The nanobody covered a surface of the ChsH2 C-terminal OB-fold domain-containing protein from Pseudomonadota where strands, helices and loops together presented aromatic and aliphatic side chains. All structures and effects on binding described here were computed by a structure prediction model, and none was measured in the laboratory.

Target sequence: MFEMTSVLPVHNAISEPWFDAINRDVLLLQRDPLTGSVQMYPRARVVGFPEREPEWIEASGRATLHSFTVVHRSVHREFSSLTPFVIALVDLEEGARMTSWIVDTPIENIRCDMALKLVFREIHSGLKMPCFVEA

Starting nanobody: QVQLVEYGGGSVQAGGYLRLSCVASGSGSLLIIMGWYRQAPGKERELVASITINGGPEYADSVKGRFTISRDNAKNTVYLQMNSLKPEDTAVYYCAALDFFRPPGLYWGQGTQVTVSS

Modelled complex:
Amino acid sequence: MFEMTSVLPVHNAISEPWFDAINRDVLLLQRDPLTGSVQMYPRARVVGFPEREPEWIEASGRATLHSFTVVHRSVHREFSSLTPFVIALVDLEEGARMTSWIVDTPIENIRCDMALKLVFREIHSGLKMPCFVEA
Amino acid sequence: QVQLVEYGGGSVQAGGYLRLSCVASGSGSLLIIMGWYRQAPGKERELVASITINGGPEYADSVKGRFTISRDNAKNTVYLQMNSLKPEDTAVYYCAALDFFRPPGLYWGQGTQVTVSS
């Protein structure tokens, strides 16, 4: 491992379980077994406590919308078929915050603090990612 | 925070080839898409090629069949093999990456000049 916290999706011992779970429609989170604190970014150690390894837990899929931005024009060619789409910061029920997308939801219905539900969507050929819809 | 550094730019005669590379570094990032944009003088920056973390490449029509994008996830590096270069390929080439875990937007490298003379 050339960088301790660098996330590489394939053949990286830290990130491989996270990607494998997505292919099975599961979002994994990491939890400090001592405190119960949850962290989103796959890491070898608990954030702030390098002496402890986190445990994997499955996300319930329930979240609330913290903040969002509507993307009306694709900045990347492979996303042009998805515009307009919504990039969001979501607060997971488990206590972690992540960046994701809101899909399949009329833009006029989107407001901060709304309830969200995890779904898995193929955003590019062969690339499935965790996204959120109106609960 | 992601940092992107480009290598491999330079001058070449028409019909020649160049290989660009871009090395990404940064903790806690997940670069789900990496790619190359270019900007010629007086023109808007345009996508040249992109590749997903799973190896799905896409190309601008103007470079299909001549350019090949590839990615070495172990080295956090994306490559652009540019064959059959034409004077109209002359531009500053920018590496770009999309990080799934961090606030939205493309990260950009500093750019590398490619000049194709006839």

Residues were numbered sequentially along each chain, without an antibody numbering scheme. At the start, L30 in the binder's CDR1 lay against target P9, W18, F19 and M129, and I53 in CDR2 met target F19 and L127. In CDR3, F100 rested on target M129, F101 on target W18, M40 and Y41, and P104 on target I87.

The first variant combined L30M in CDR1 with P103L in CDR3 and ranked far higher than the start. Binder P103 had only grazed target T99, whereas leucine lay across target strand residues I87, T99, S100 and W101. Binder M30 kept target W18 and F19 but gave up P9 and M129. The pose shifted, bringing binder I32 onto target M129 and adding backbone hydrogen bonds from binder F100 to target T99 and binder P104 to target H76. Better coverage of the strands was a plausible cause, though neither replacement was isolated. Both passed into the incumbent, the best design so far.

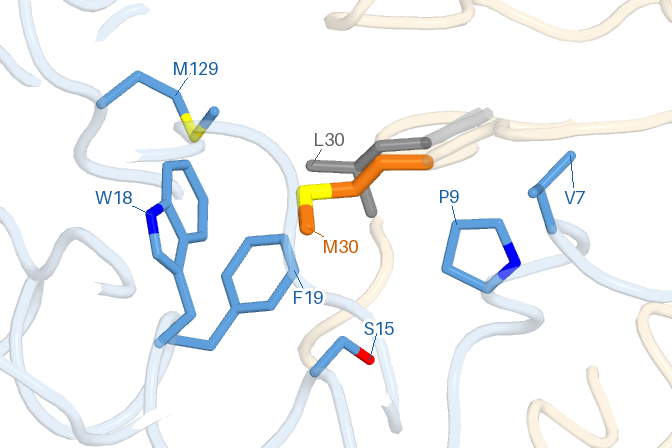
L30M is shown near target P9, W18, F19 and M129, with the old side chain gray, the new one orange and target residues blue. Here and below, any dashes link polar atoms that lie close in one sampled model; the description keeps to bonds found in a majority of the models.

N54L in CDR2 with P104A in CDR3 gave a better predicted binder. Binder N54 had hydrogen-bonded to the backbone of target G126, and leucine instead nestled against target H11, F19 and L127, a largely nonpolar patch. Binder A104 lost the hydrogen bond to target H76 and only skimmed the surface, while framework L47 gained target E78 and F79. The added packing may have outweighed the lost bonds, and the pair was carried forward.

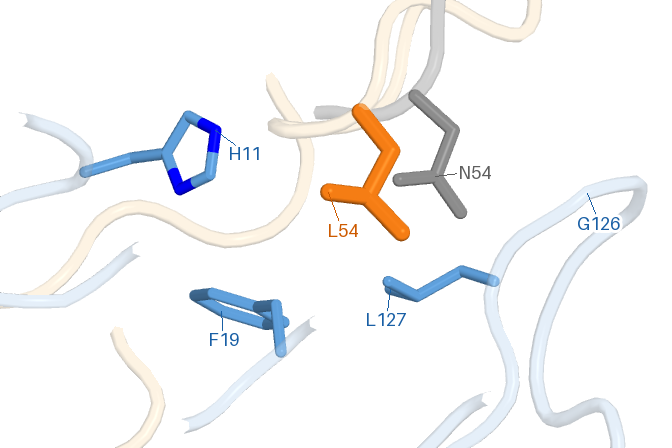
N54L is shown with target H11, F19, G126 and L127.

With M30W and I32N, both in CDR1, the variant ranked far lower. It could not be placed reliably on the target. In the incumbent, M30 touched target W18 and F19, and I32 touched target L127 and M129. Tryptophan may have been too bulky, or asparagine too polar for its hydrophobic neighbours.

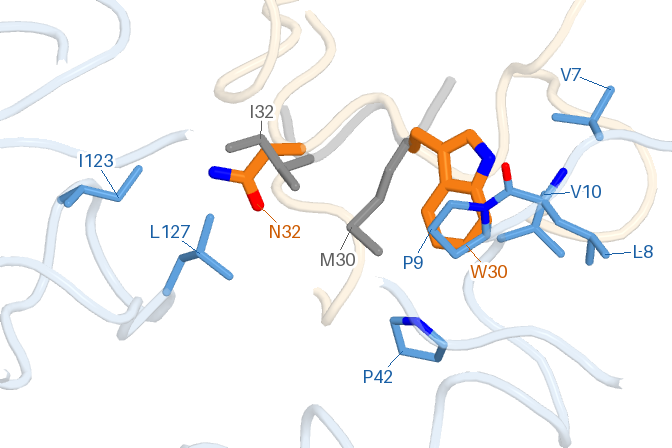
M30W and I32N are laid onto the earlier design's pose, near target P9, V10, P42, I123 and L127.

The single CDR1 replacement I33T made a much poorer predicted binder. Isoleucine had bridged target F79, H124 and L127, but threonine reached only F79, and binder L47 lost its own contact with that ring. Since both side chains branch at the beta carbon, the position seemed to need isoleucine's extra length and nonpolar character.

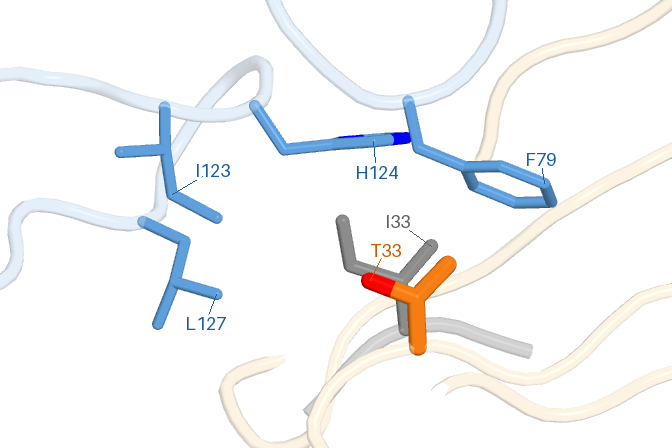
I33T appears beside target F79, I123, H124 and L127.

L103P and A104D together in CDR3 ranked lower than the incumbent. The restored proline kept target I87 and W101 and exchanged S100 for F85, while the aspartate met target V71. Binder F100 gained contacts, but binder I33 left target L127, and hydrogen bonds from binder S50 to target H124 and binder E58 to target S125 disappeared. Those losses, or a charge beside a valine, could have accounted for the decline.

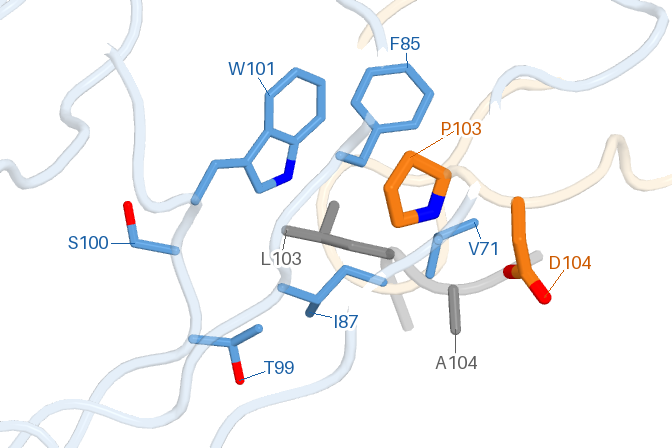
L103P and A104D are drawn with target V71, F85, I87, S100 and W101.

Pairing T52F in CDR2 with L103E in CDR3 sent the variant far lower in rank. No dependable binding arrangement emerged. The small binder T52 had fitted against target H124 and L127, where a phenyl ring might not have had room. Glutamate would have brought a charge to the spot where binder L103 covered target I87, S100 and W101. Either could have been responsible.

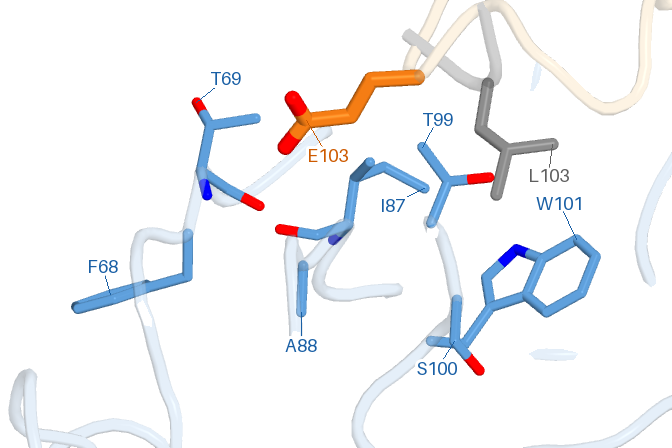
L103E is laid onto the earlier design's pose among target I87, T99, S100 and W101.

A variant carrying I53L in CDR2 and L103I in CDR3 was a far poorer predicted binder. Its position on the target was uncertain. Binder I53 had touched target H11 and F19, and binder L103 had lain on the strands. Both replacements preserved size and hydrophobicity while moving a branch, which suggested that shape mattered at one or both sites.

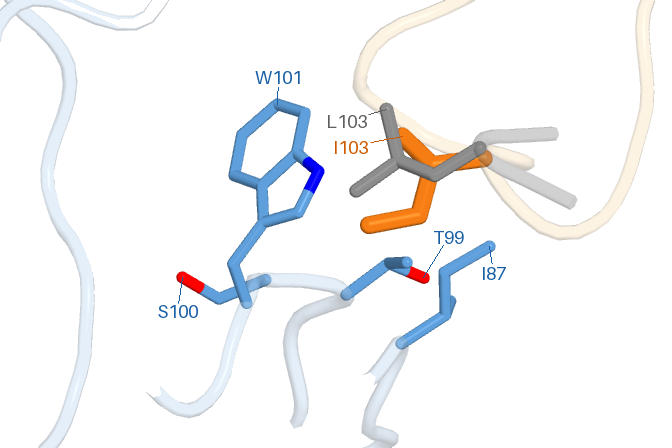
L103I is shown with target I87, T99, S100 and W101.

A104R, alone in CDR3, ranked far lower. Alanine had made only glancing contact with target V71, H76 and I87, yet with arginine the model found no convincing complex. Light contact did not necessarily mean spare room, and a long, charged side chain probably fitted badly in this mostly nonpolar corner.

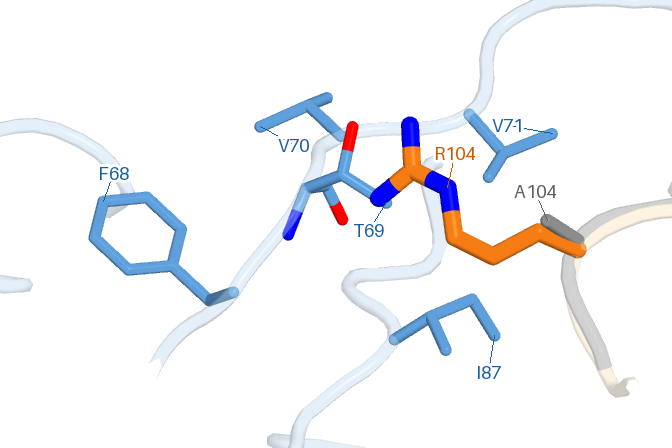
A104R is overlaid on the earlier design's pose beside target F68, T69, V70, V71 and I87.

The CDR3 replacement L106M ranked about level with the incumbent. Methionine retained leucine's contacts with target H76 and F79 and added V75, which binder framework residue Y37 also reached. The site appeared to accept either hydrophobic side chain, but the extra contacts brought no clear predicted benefit, and leucine stayed.

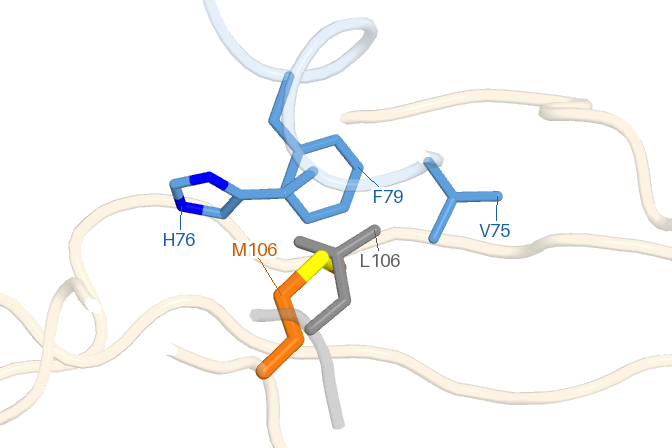
L106M appears with target V75, H76 and F79.

S27A in CDR1 together with L103I in CDR3 yielded a poorer predicted binder. Serine had brushed target S6 and V7, and alanine held no consistent contact. Binder I103 still covered target I87, S100 and W101 and added T99, but the pose moved and binder A96 lost target F79. Both variants containing L103I had now fallen, by different amounts, which cast suspicion on isoleucine without isolating its effect.

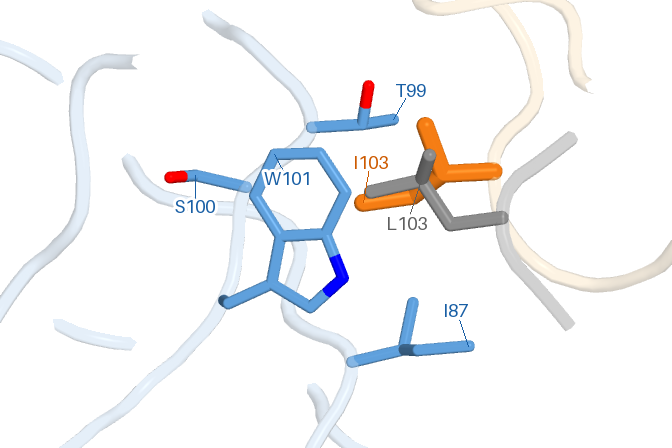
L103I is drawn against target I87, T99, S100 and W101.

On its own, L103F in CDR3 ranked far below the incumbent. Leucine's fit against target I87, S100 and W101 gave way to a complex that could not be modelled with confidence. Hydrophobicity alone was apparently insufficient here, perhaps because a broad, rigid ring could not occupy leucine's space.

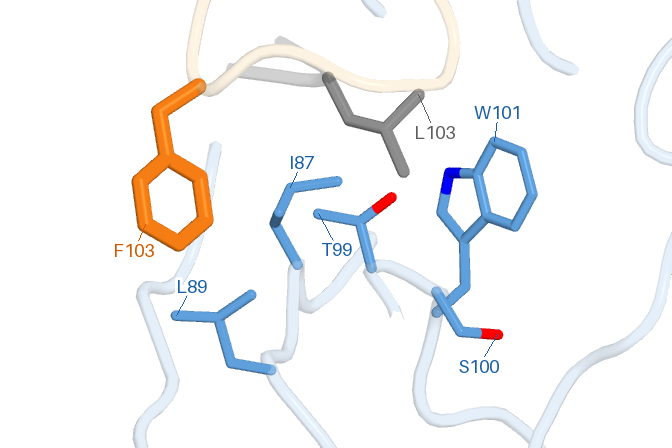
L103F is laid onto the earlier design's pose near target I87, L89, T99, S100 and W101.

F100W in CDR3 produced a much poorer predicted binder. Phenylalanine had sat among target Y41, M98, T99, W101 and M129. Tryptophan still made a hydrogen bond with target T99, kept W101 and M129 and reached I123, but it lost Y41 and M98. Elsewhere, binder I32, I33 and L47 parted from target M129, L127 and F79, respectively. The larger ring may have pushed neighbouring parts of the interface apart.

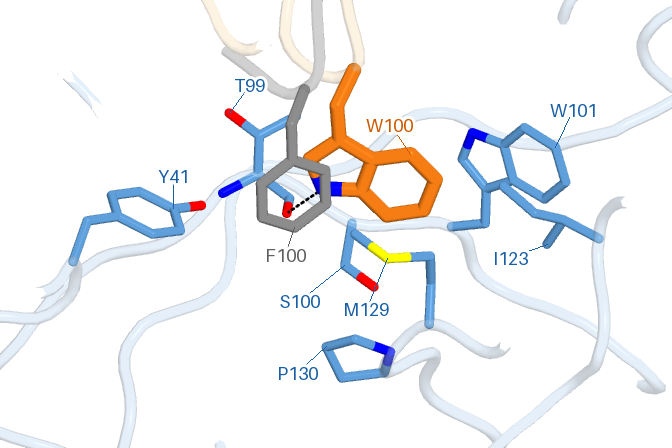
F100W is shown among target Y41, T99, W101, I123 and M129.

The variant with F101R in CDR3 ranked higher. Arginine leaned on target Y41 as phenylalanine had. Binder I32 gained target F19 and binder F100 gained target P130, although the hydrogen bonds from binder S50 and E58 to target H124 and S125 were lost. Arginine can lie against an aromatic ring while keeping its charge near water, but the contacts did not clearly explain the improvement. R101 became part of the incumbent.

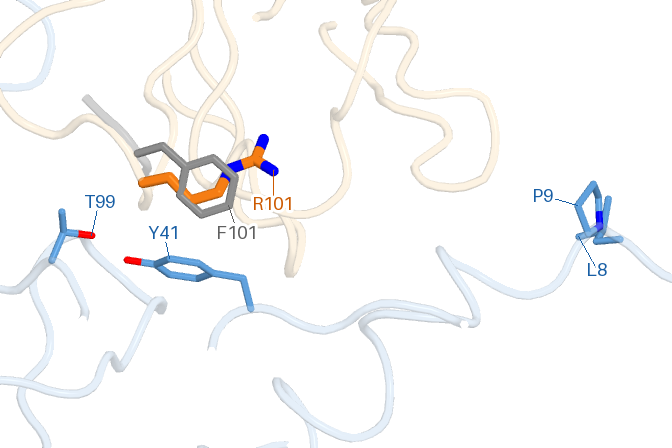
F101R appears beside target L8, P9, Y41 and T99.

Combining L98I and A104R in CDR3 left the variant ranked far lower. It had no trustworthy placement. Binder L98 had rested against target F79, and binder A104 had lightly touched target V75 and I87. A104R had already caused a similar fall alone, so it was the likelier cause, and little could be learned about L98I.

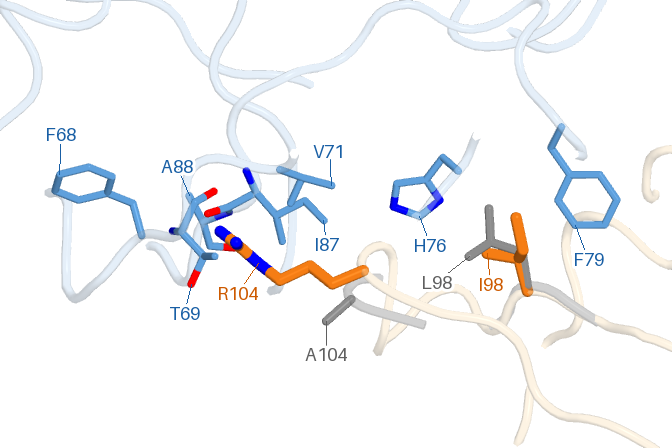
L98I and A104R are overlaid on the earlier design's pose with target V71, H76, F79 and I87.

E58D in CDR2 with L103T in CDR3 was a far poorer predicted binder. The shorter aspartate scarcely reached target H124. Threonine kept neither leucine's packing across the target strands nor the backbone hydrogen bond that L103 by then made to target H76. The pose shifted, binder R101 took over from binder F100 in bonding to target T99, and its charge came close to the like charge of target R43. Lost packing and repulsion may both have contributed.

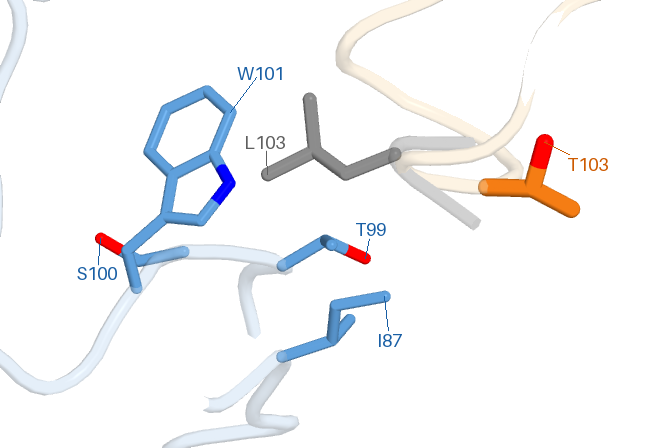
L103T is shown with target I87, T99, S100 and W101.

M30F in CDR1 and F100V in CDR3 ranked lower as a pair. Binder F30 kept target W18 and F19 and added S15, Y41 and P42. Binder F100 had contacted target W18, Y41, M98, T99, W101, M129 and P130, but valine retained only M129 and lost the backbone hydrogen bond to T99. The wider contact in CDR1 seemingly failed to compensate for an underfilled site beneath CDR3.

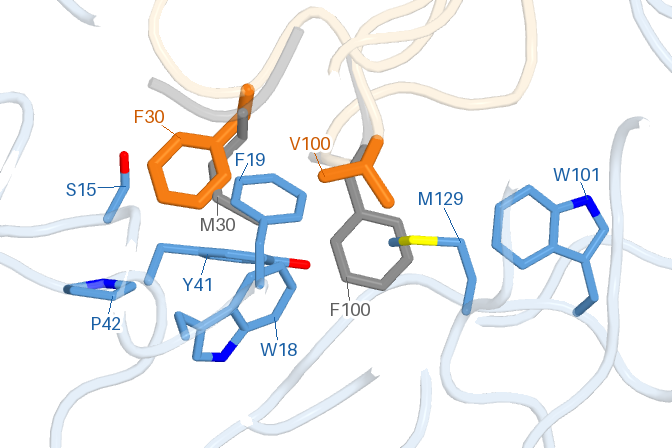
F100V and M30F are drawn with target W18, F19, Y41, W101 and M129.

With I33L in CDR1 and F100S in CDR3, the variant ranked much lower. The prediction did not settle on a reliable complex. Serine was probably too small and polar to fill the phenylalanine's site, and leucine may have disturbed the fit of binder I33 against target F79 and H124. Their effects could not be separated.

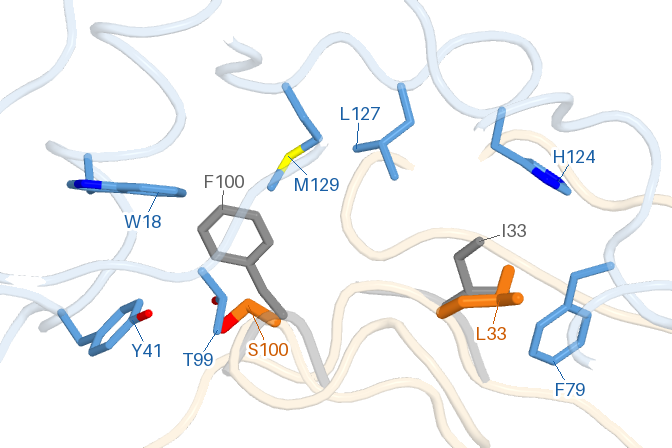
F100S and I33L are laid onto the earlier design's pose near target W18, Y41, F79, H124 and M129.

The best design overall carried L30M, N54L, F101R, P103L and P104A. It ranked far higher than the starting nanobody, and its interface was predicted with confidence.

Final nanobody: QVQLVEYGGGSVQAGGYLRLSCVASGSGSMLIIMGWYRQAPGKERELVASITILGGPEYADSVKGRFTISRDNAKNTVYLQMNSLKPEDTAVYYCAALDFRRLAGLYWGQGTQVTVSS

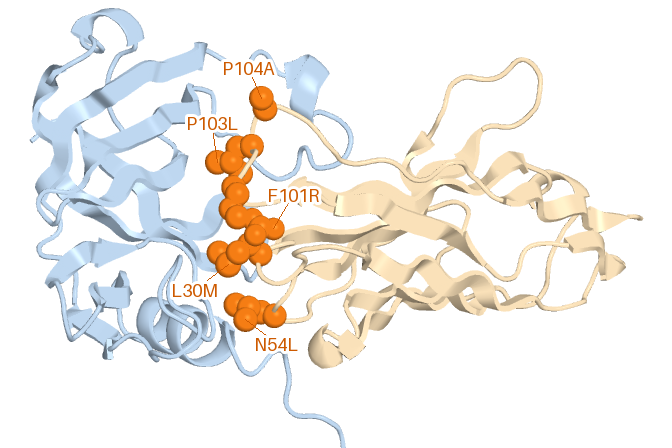
The whole final complex is shown with the target pale blue, the binder pale orange and the side chains that differ from the start as orange spheres.

The predictions favored closely fitted hydrophobic side chains on the target's strands, led by binder positions 100 and 103. Position 100 did best with phenylalanine, set among target W18, Y41, W101 and M129 with a backbone hydrogen bond to T99. Position 103 did best with leucine, spanning target I87 and T99 to W101. Binder I33 linked target F79 and H124, while binder M30, I32, I53 and L54 formed a nonpolar cover over the patch around target W18, F19 and L127, though their separate contributions were not established. Arginine was preferred to phenylalanine at binder position 101, a small alanine was accommodated at 104, and leucine or methionine served equally at 106.

The clearest things to avoid in the binder, each tested alone, were threonine at 33, tryptophan at 100, phenylalanine at 103 and arginine at 104. Paired replacements also argued, less directly, against small side chains at 100 and against proline, charged or beta-branched ones at 103. Across this surface, the predictions favored nonpolar side chains of matching size and shape over simply larger ones.